The starting design is an antibody Fv set against small ribosomal subunit protein bS6 from Haemophilus ducreyi. Every structure and binding effect described here is computed, and nothing has been measured.

Target: MRHYEIVFMVHPDQSEQVPAMIERYTASVTEAGGQVHRLEDWGRRQLAYPINKLHKAHYVLMNVEAPKSVIDELETNFRYNDAVLRNLIVHTKAAVKEASLMAKAKESKTTEVVAEVESKEASE

Starting design: VH: QVQLVQSGAEVKKPGASVKVSCKGSGYFDTDDDIHWVRQAPGQRLEWIGEIDPADGVAKYNQKFKGRVTLTVDISASTAYMELSSLRSEDTAVYYCARLDYDEESDTLYAIWGQGTLVTVSS VL: DVVMTQSPLSLPVTPGEPASISCRSSQSLVDPFGDNMLNWYLQKPGQSPQLLIYGASNRASGVPDRFSGSGSGTDFTLKISRVEAEDVGVYYCMQTLYIPYTFGQGTKVEIK

Folding the sequences together gives this model.
Amino acid sequence: MRHYEIVFMVHPDQSEQVPAMIERYTASVTEAGGQVHRLEDWGRRQLAYPINKLHKAHYVLMNVEAPKSVIDELETNFRYNDAVLRNLIVHTKAAVKEASLMAKAKESKTTEVVAEVESKEASE
Amino acid sequence: QVQLVQSGAEVKKPGASVKVSCKGSGYFDTDDDIHWVRQAPGQRLEWIGEIDPADGVAKYNQKFKGRVTLTVDISASTAYMELSSLRSEDTAVYYCARLDYDEESDTLYAIWGQGTLVTVSS
Amino acid sequence: DVVMTQSPLSLPVTPGEPASISCRSSQSLVDPFGDNMLNWYLQKPGQSPQLLIYGASNRASGVPDRFSGSGSGTDFTLKISRVEAEDVGVYYCMQTLYIPYTFGQGTKVEIK
């Protein structure tokens, strides 16, 4: 078991498929006895420059503890999935659980309502 | 060339609301975020928020916490920014903007509205 | 919030000479893929801003090649190789990595 940080970008027209993709990738990790320590859906964001004539993509961050074989399988899945524009997998020394700066910046009207409900619950 | 045309100047009293419209001269591309930026007299530009026309999801500068609402009407090719509980420090020129893609050069360019002056005075 | 600091704030220039504007951020603007999320805008007198440079170094469509951007991480530079009279106005850098997106103070470029 080793720790990894995974970032992948999904074609903006396939944003509605991202929850199902996350569920499949999470299941691959947990079924192999691993853990998902951080999972952040950053939503659709502007690219730094156009990729394949696109200037937005749906970003997902995952920090996982998993066997190398699971990571190799994920890498293969990214390669053969036309909806995945880019990915990056980096070996990390330890579990990462703290919310990223990107997650703190991802707020919307809908997200604010959900966060408000969670905040009220925590005050008890 | 696509243009963004904003609604006219407004004079408001403290505590009121203002709704600024931003109409595209052509079809709104649902892949382009609509950004809202303001500039108070003699001050730097300040980002208010953005809305994704594809799903209507907005992101906001927390400074405006609960006072700003961004919406889009795709069929009218129009974005709206509503700012409530106005104060004198909200006096500024309000801009809408978006990025677009130029296929010929494979590069981006920006489209800005002409700006809408909102004056908040008692 | 990410603080963007420009230098100088006022830049008088002679037409035909080069100009350089510095922009520094309070934290790195490098995204997970190694790309710098930094734009440059010019606001000419009485006009809306216009995009010059995106992703630190890419010229926007229709922007003359006398404009170039460079830098990475926290330090960025906009250069104008030969200033023309039409280049007067206020130049802003803007970070687009962390919400809220933030602008520098502006650099007013004017003819001596």

Numbering runs sequentially along each chain, without an antibody scheme. Binder residues are marked heavy or light; all others are the target's.

Heavy D31, D33 and D52 form salt bridges with a basic patch made of target R44 and K56, while heavy Y101 and L108 rest on the loop carrying P50, K53 and H55. Light F33 lies against the target's strands, light D35 pairs with R86, and light L97 and Y98 meet the helix at M102.

What happens if we combine heavy A54E and V57L, in CDR-H2, with light F33Y, in CDR-L1?

Prediction: The effect is strongly negative, so the starting design stays. Heavy E54 gains a salt bridge to R44 but sits near the like-charged D13, and heavy L57 reaches E107, S108 and K109. Light Y33 keeps the phenylalanine's neighbours and adds hydrogen bonds to the backbone of V7 and R86, while the pose shifts. Charge repulsion or a buried hydroxyl could be costly, but this round cannot separate them.

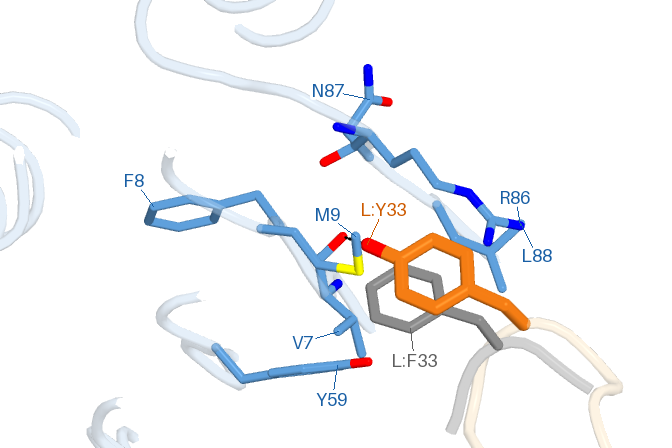
Light F33Y beside target V7, M9 and R86, with the old side chain gray, the new one orange and target residues blue. Throughout, dashed lines are the polar contacts of just the one model drawn; the text follows the consensus of the predictions, so the two can differ.

How does the design fare with heavy A54Y, A58T and Y101L?

Prediction: Modelled affinity increases, and this becomes the best design so far. Heavy Y54 lies against R44, which alanine only grazed, and heavy T58 gains a hydrogen bond to E112. In CDR-H3, heavy L101 keeps the contacts with P50 and K53, while heavy E103 and D106 newly engage K53. Aromatic rings suit arginine's flat charged group, though no single swap can take the credit.

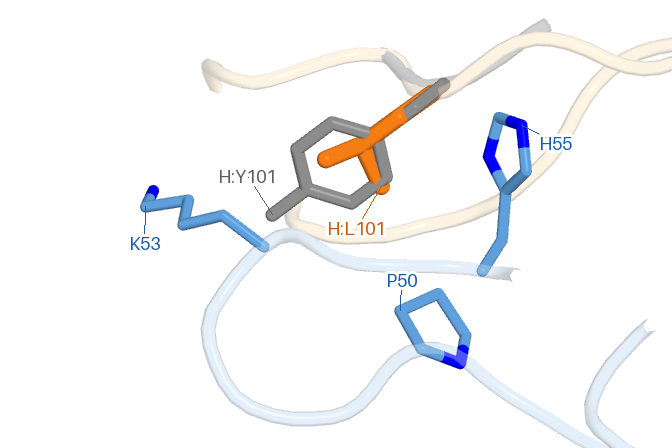
Heavy Y101L with target P50, K53 and H55.

Building on that, what about heavy L108W with light N36D?

Prediction: Computed affinity is essentially unchanged, and neither swap is kept. Leucine touched P50 and H55; tryptophan also covers L47, A48 and Y49 and hydrogen-bonds to H55. Light 36 only brushes A48 either way. The contacts do not explain why the wider coverage brings no gain.

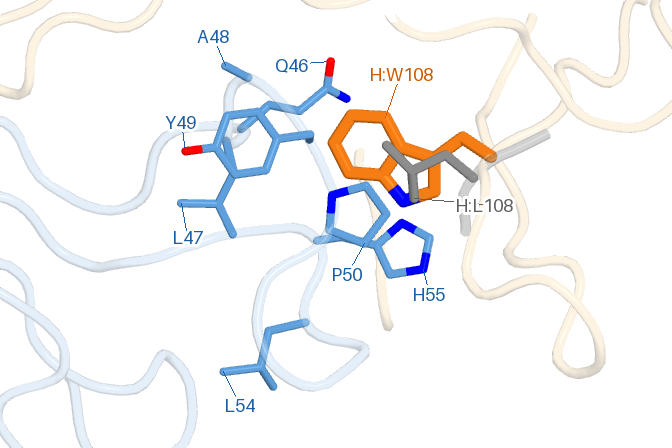
Heavy L108W with target L47, A48, Y49, P50 and H55.

Suppose the only swap is light F33E?

Prediction: Expected affinity decreases sharply, and the swap is dropped. Phenylalanine nestled among V7, M9, Y59, R86, N87 and L88, whereas glutamate retains only M9. The salt bridge from light D35 to R86 goes too. This largely nonpolar patch probably needs a hydrophobic partner, despite its arginine.

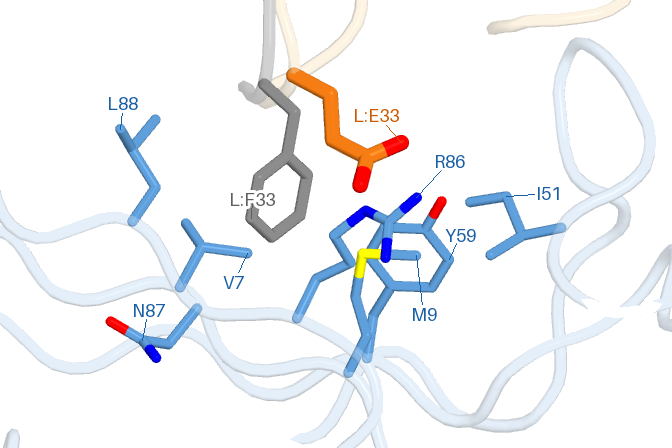
Light F33E with target V7, M9, Y59, R86 and L88.

What does light N58W do in CDR-L2?

Prediction: The effect is about neutral, so asparagine stays. It skimmed A48 and Y49, while tryptophan settles against Y49. That extra contact may be too peripheral to matter alone.

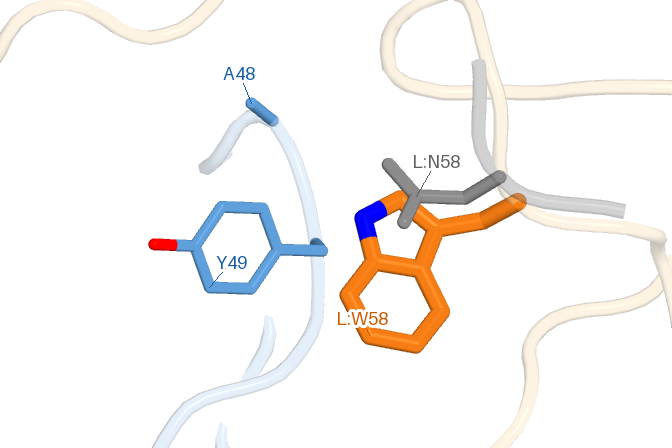
Light N58W beside target A48 and Y49.

And heavy T30Y, in CDR-H1?

Prediction: Modelled affinity hardly moves, and the swap is left behind. Heavy T30 made a hydrogen bond to R44 through its backbone; tyrosine finds no lasting partner. The bond appears dispensable.

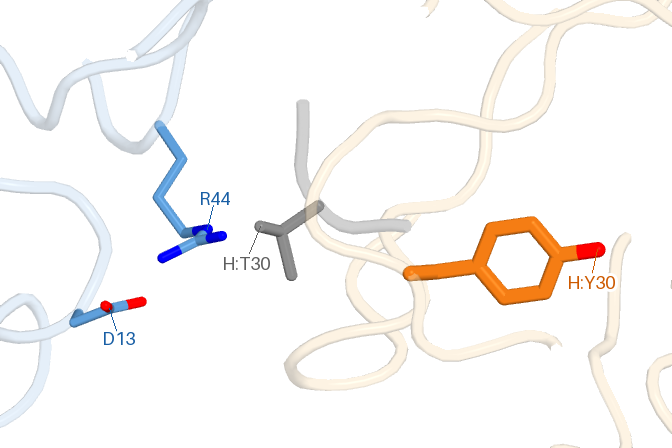
Heavy T30Y with target D13 and R44.

What comes of heavy T58H and D100Y together with light L97W?

Prediction: There is no clear change, and none is carried forward. Light W97, in CDR-L3, keeps its backbone hydrogen bond to R45 and its contact with M102, and adds packing against W42 and R45. Heavy H58 loses the bond to E112, and heavy 100 remains at the fringe of H55. Gains and losses may cancel, or each may be small.

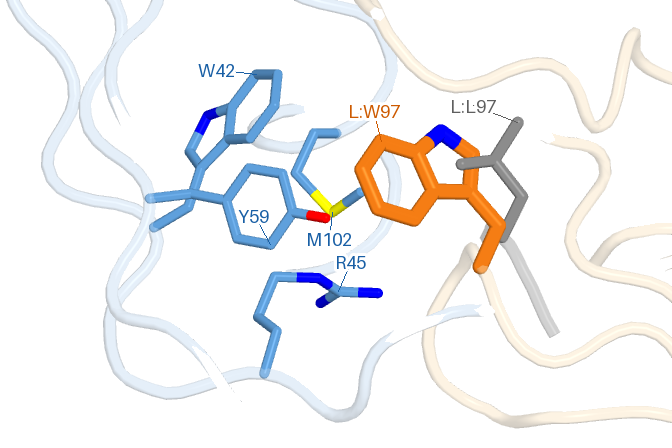
Light L97W with target W42, R45 and M102.

What if heavy T58A is paired with light Y98F?

Prediction: Computed affinity holds level, so the best design so far stands. Light F98 meets L101 and M102 as tyrosine did, suggesting that the hydroxyl adds little on this nonpolar helix surface. Heavy 58 trades its hydrogen bond to E112 for one from its backbone to E116.

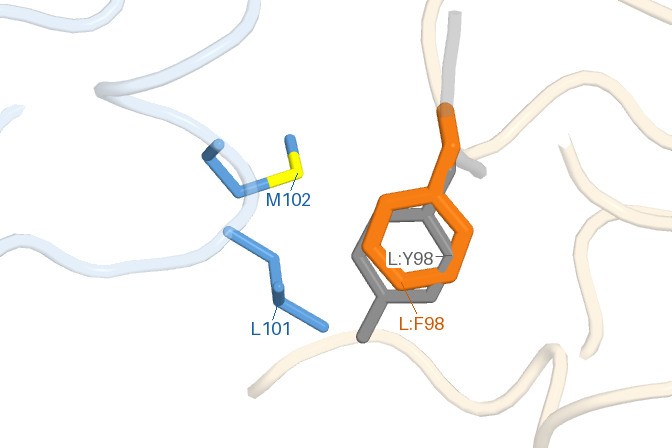
Light Y98F beside target L101 and M102.

How about heavy L108W alongside light N58Y?

Prediction: The effect is slightly positive, and both swaps are carried forward. Heavy W108 extends beyond P50 and H55 to the stretch from Q46 to Y49, and light Y58 rests on Y49, which asparagine hardly reached. The pose shifts, with heavy D32 bonding to Q46 and heavy E103 forming a salt bridge to K53. Aromatics at these positions brought no gain in separate rounds, so covering the loop with both may be what helps, though light Y58 is untested alone.

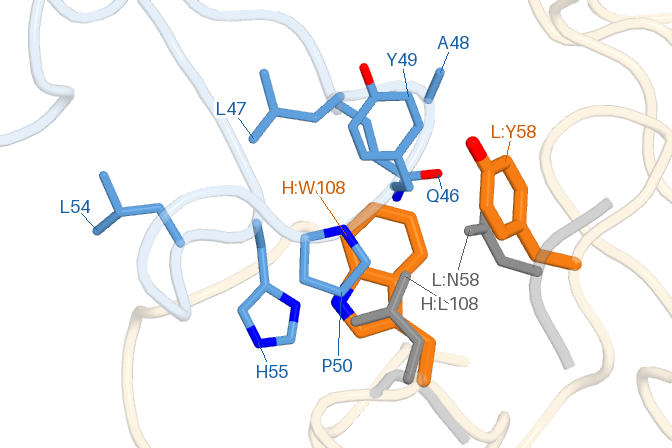
Heavy L108W and light N58Y with target Q46 through P50 and H55.

From there, what follows from heavy D55N and light N36D?

Prediction: Expected affinity stays about the same, and both are set aside. In a shifted pose, heavy 55 moves from the edge of R44 to touch E112. Light 36 has no stable partner before or after. Neither charge change seems important.

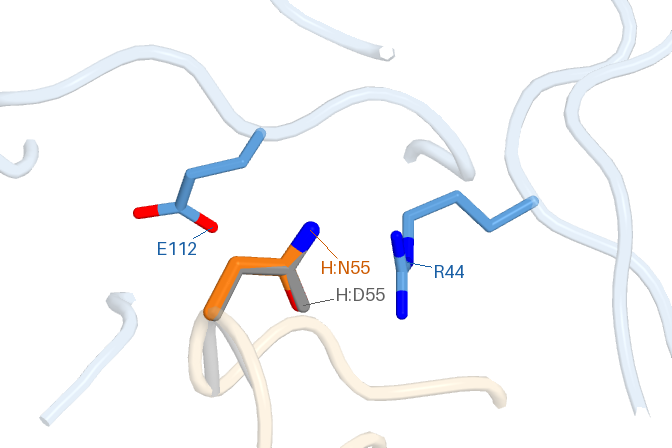
Heavy D55N with target R44 and E112, the old binder laid onto the new pose.

Where do heavy Y54F, D100S and W108L take us?

Prediction: The net effect is negligible, and nothing is adopted. Heavy F54 still lies against R44, so the ring may be sufficient there, and heavy 100 stays marginal to H55. Heavy L108 retreats to P50 and H55 without an evident penalty, which suggests that tryptophan's advantage is modest.

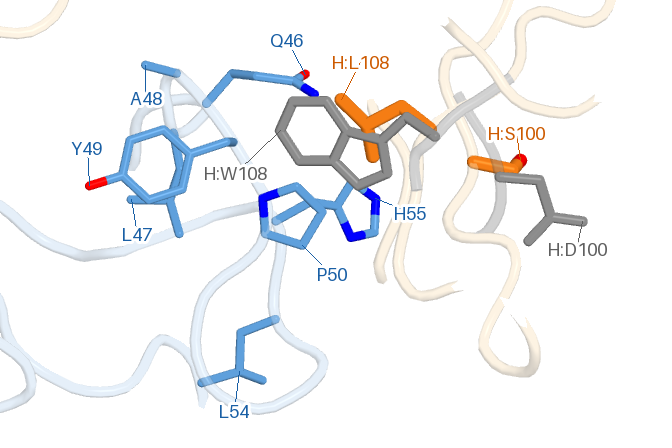
Heavy W108L and D100S with target Q46 through P50 and H55.

What would you expect from heavy D55N with light Y101E?

Prediction: Modelled affinity is much as before, and the pair is not kept. Heavy 55 grazes R44 in either form, and light 101 gives up only a faint contact with R45. Glutamate forms no salt bridge there: being near an arginine does not guarantee one.

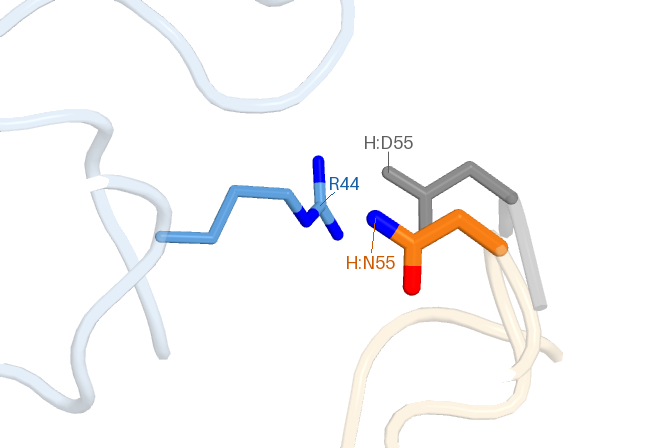
Heavy D55N beside target R44.

Suppose heavy Y54A, T58A and W108L restore the starting residues at those positions?

Prediction: Computed affinity decreases, so the best design so far is retained. Heavy A54 scarcely reaches R44, heavy A58 loses the hydrogen bond that threonine makes to the K109 backbone in the current pose, and heavy L108 holds only P50. The latter two swaps were tolerated in other combinations, which points toward the lost ring at heavy 54, although the losses may simply add up.

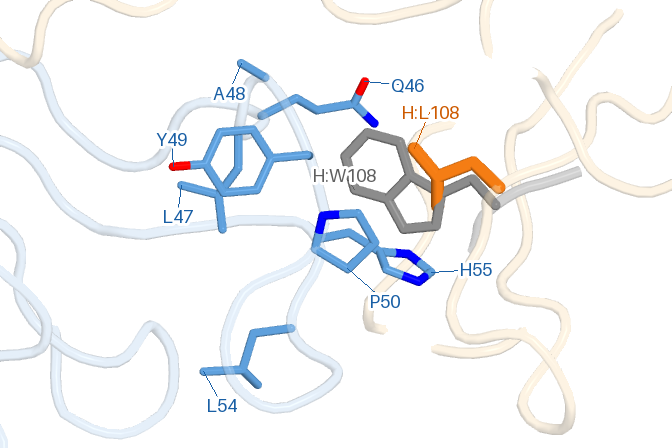
Heavy W108L with target L47, A48, Y49, P50 and H55.

What does heavy W108R do by itself?

Prediction: The effect is negative, and tryptophan stays. Arginine touches Q46 and hydrogen-bonds to the backbone of L47 and A48, but abandons Y49, P50 and H55 as the pose shifts. Since leucine is often tolerated here, the likely need is nonpolar packing around P50, which polar bonds do not replace.

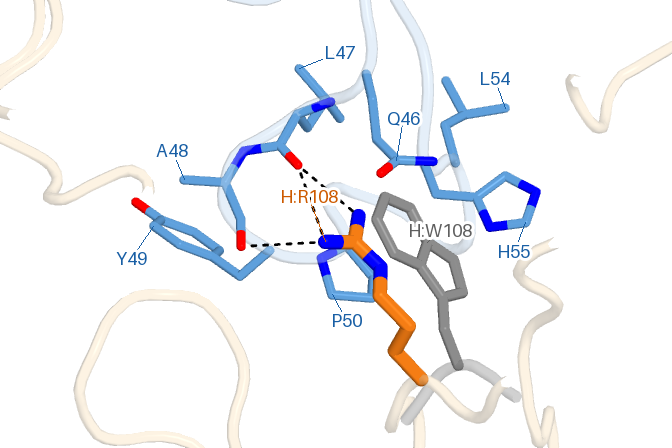
Heavy W108R with target Q46, L47, A48 and P50.

How does light F33E play out in the present background?

Prediction: Modelled affinity again decreases steeply, and phenylalanine is retained. Of the strand patch, only M9 remains in contact. The pose moves, and light D35 loses its bonds to both Y49 and R86. The ring probably helps position the surrounding loop as well as covering the patch.

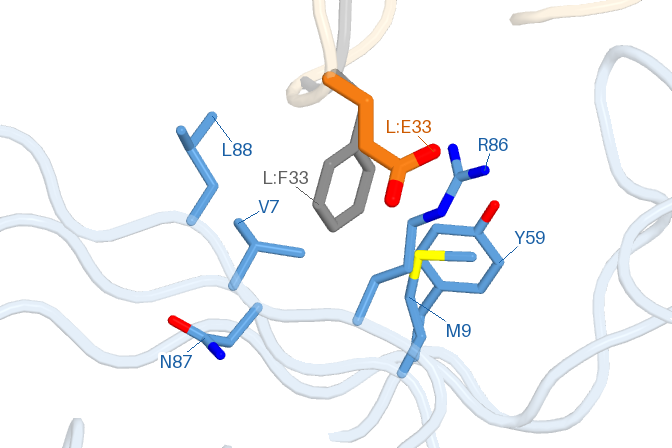
Light F33E among target V7, M9, Y59, R86 and L88.

What about heavy T58P, D100L and W108L together?

Prediction: The effect is close to neutral, and none is taken up. Heavy P58 still bonds to K109, now through its own backbone, and heavy L100 is as marginal to H55 as aspartate was. Heavy L108 covers less of the loop but keeps P50 and H55, which may be enough.

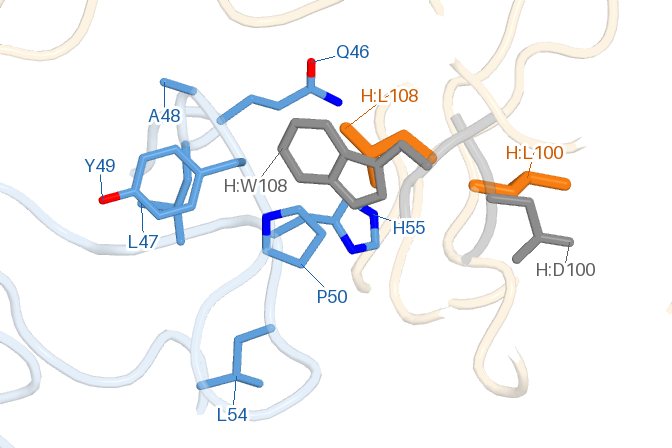
Heavy W108L and D100L with target Q46 through P50 and H55.

What happens when heavy D32A and V57T join light L97W?

Prediction: Expected affinity changes little, so these swaps are dropped. Heavy A32 still touches H55 but loses the hydrogen bonds to Q46 and H55, and heavy T57 loses faint contacts around S108. Light W97 again adds packing with W42 and R45. That may offset the lost bonds, or they may contribute little.

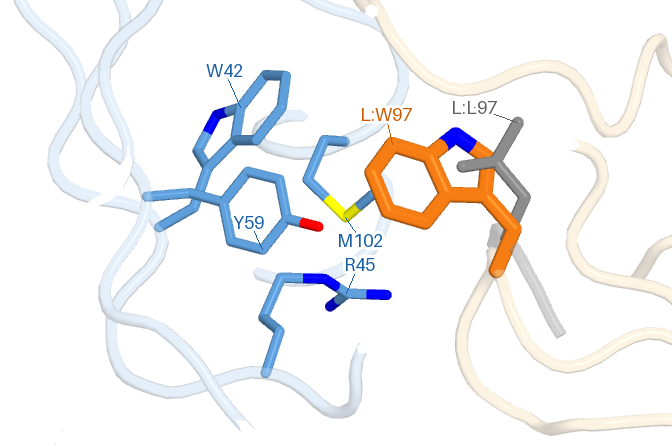
Light L97W among target W42, R45, Y59 and M102.

And what of light M37F, in CDR-L1?

Prediction: Computed affinity increases slightly, and the swap is kept. Methionine lay against A48; phenylalanine reaches L47 as well, although light D35 slips off A48 and heavy D31 off H55. This swap stands alone, so the gain is its own, plausibly because a rigid ring covers these nonpolar residues more fully.

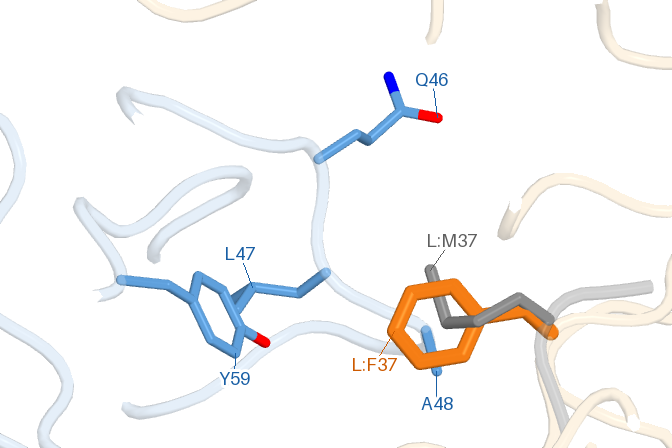
Light M37F with target Q46, L47, A48 and Y59.

That round gives the best design overall, carrying heavy A54Y, A58T, Y101L and L108W with light M37F and N58Y. Its predicted affinity is far above that of the start, and its interface is modelled with confidence.

Final design: VH: QVQLVQSGAEVKKPGASVKVSCKGSGYFDTDDDIHWVRQAPGQRLEWIGEIDPYDGVTKYNQKFKGRVTLTVDISASTAYMELSSLRSEDTAVYYCARLDLDEESDTWYAIWGQGTLVTVSS VL: DVVMTQSPLSLPVTPGEPASISCRSSQSLVDPFGDNFLNWYLQKPGQSPQLLIYGASYRASGVPDRFSGSGSGTDFTLKISRVEAEDVGVYYCMQTLYIPYTFGQGTKVEIK

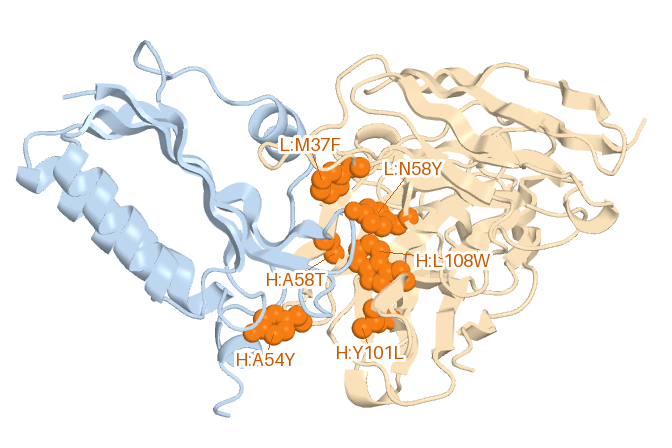
The whole final complex, with the target pale blue, the binder pale orange and side chains that differ from the start as orange spheres.

So what does this target want from a binder? The predictions most clearly favor phenylalanine at light 33, on the strand patch around V7, M9 and L88. Along the loop from L47 to H55 they favor hydrophobic cover: phenylalanine at light 37, and tryptophan at heavy 108 together with tyrosine at light 58, with leucine at heavy 108 close behind. An aromatic ring at heavy 54 appears to suit R44, though it was never changed alone. Around this packing, the favored designs keep acidic partners for basic target residues: heavy D33 and D52 at K56 and R44, heavy E103 and D106 at K53, and light D35 at R86.

The predictions argue against putting charge on the hydrophobic contacts, as with glutamate at light 33 or arginine at heavy 108. Tyrosine at light 33 and glutamate at heavy 54 are suspect, but only as parts of one combination. Swaps at fringe positions, such as heavy 30, 55 and 100 or light 36, show little predicted benefit.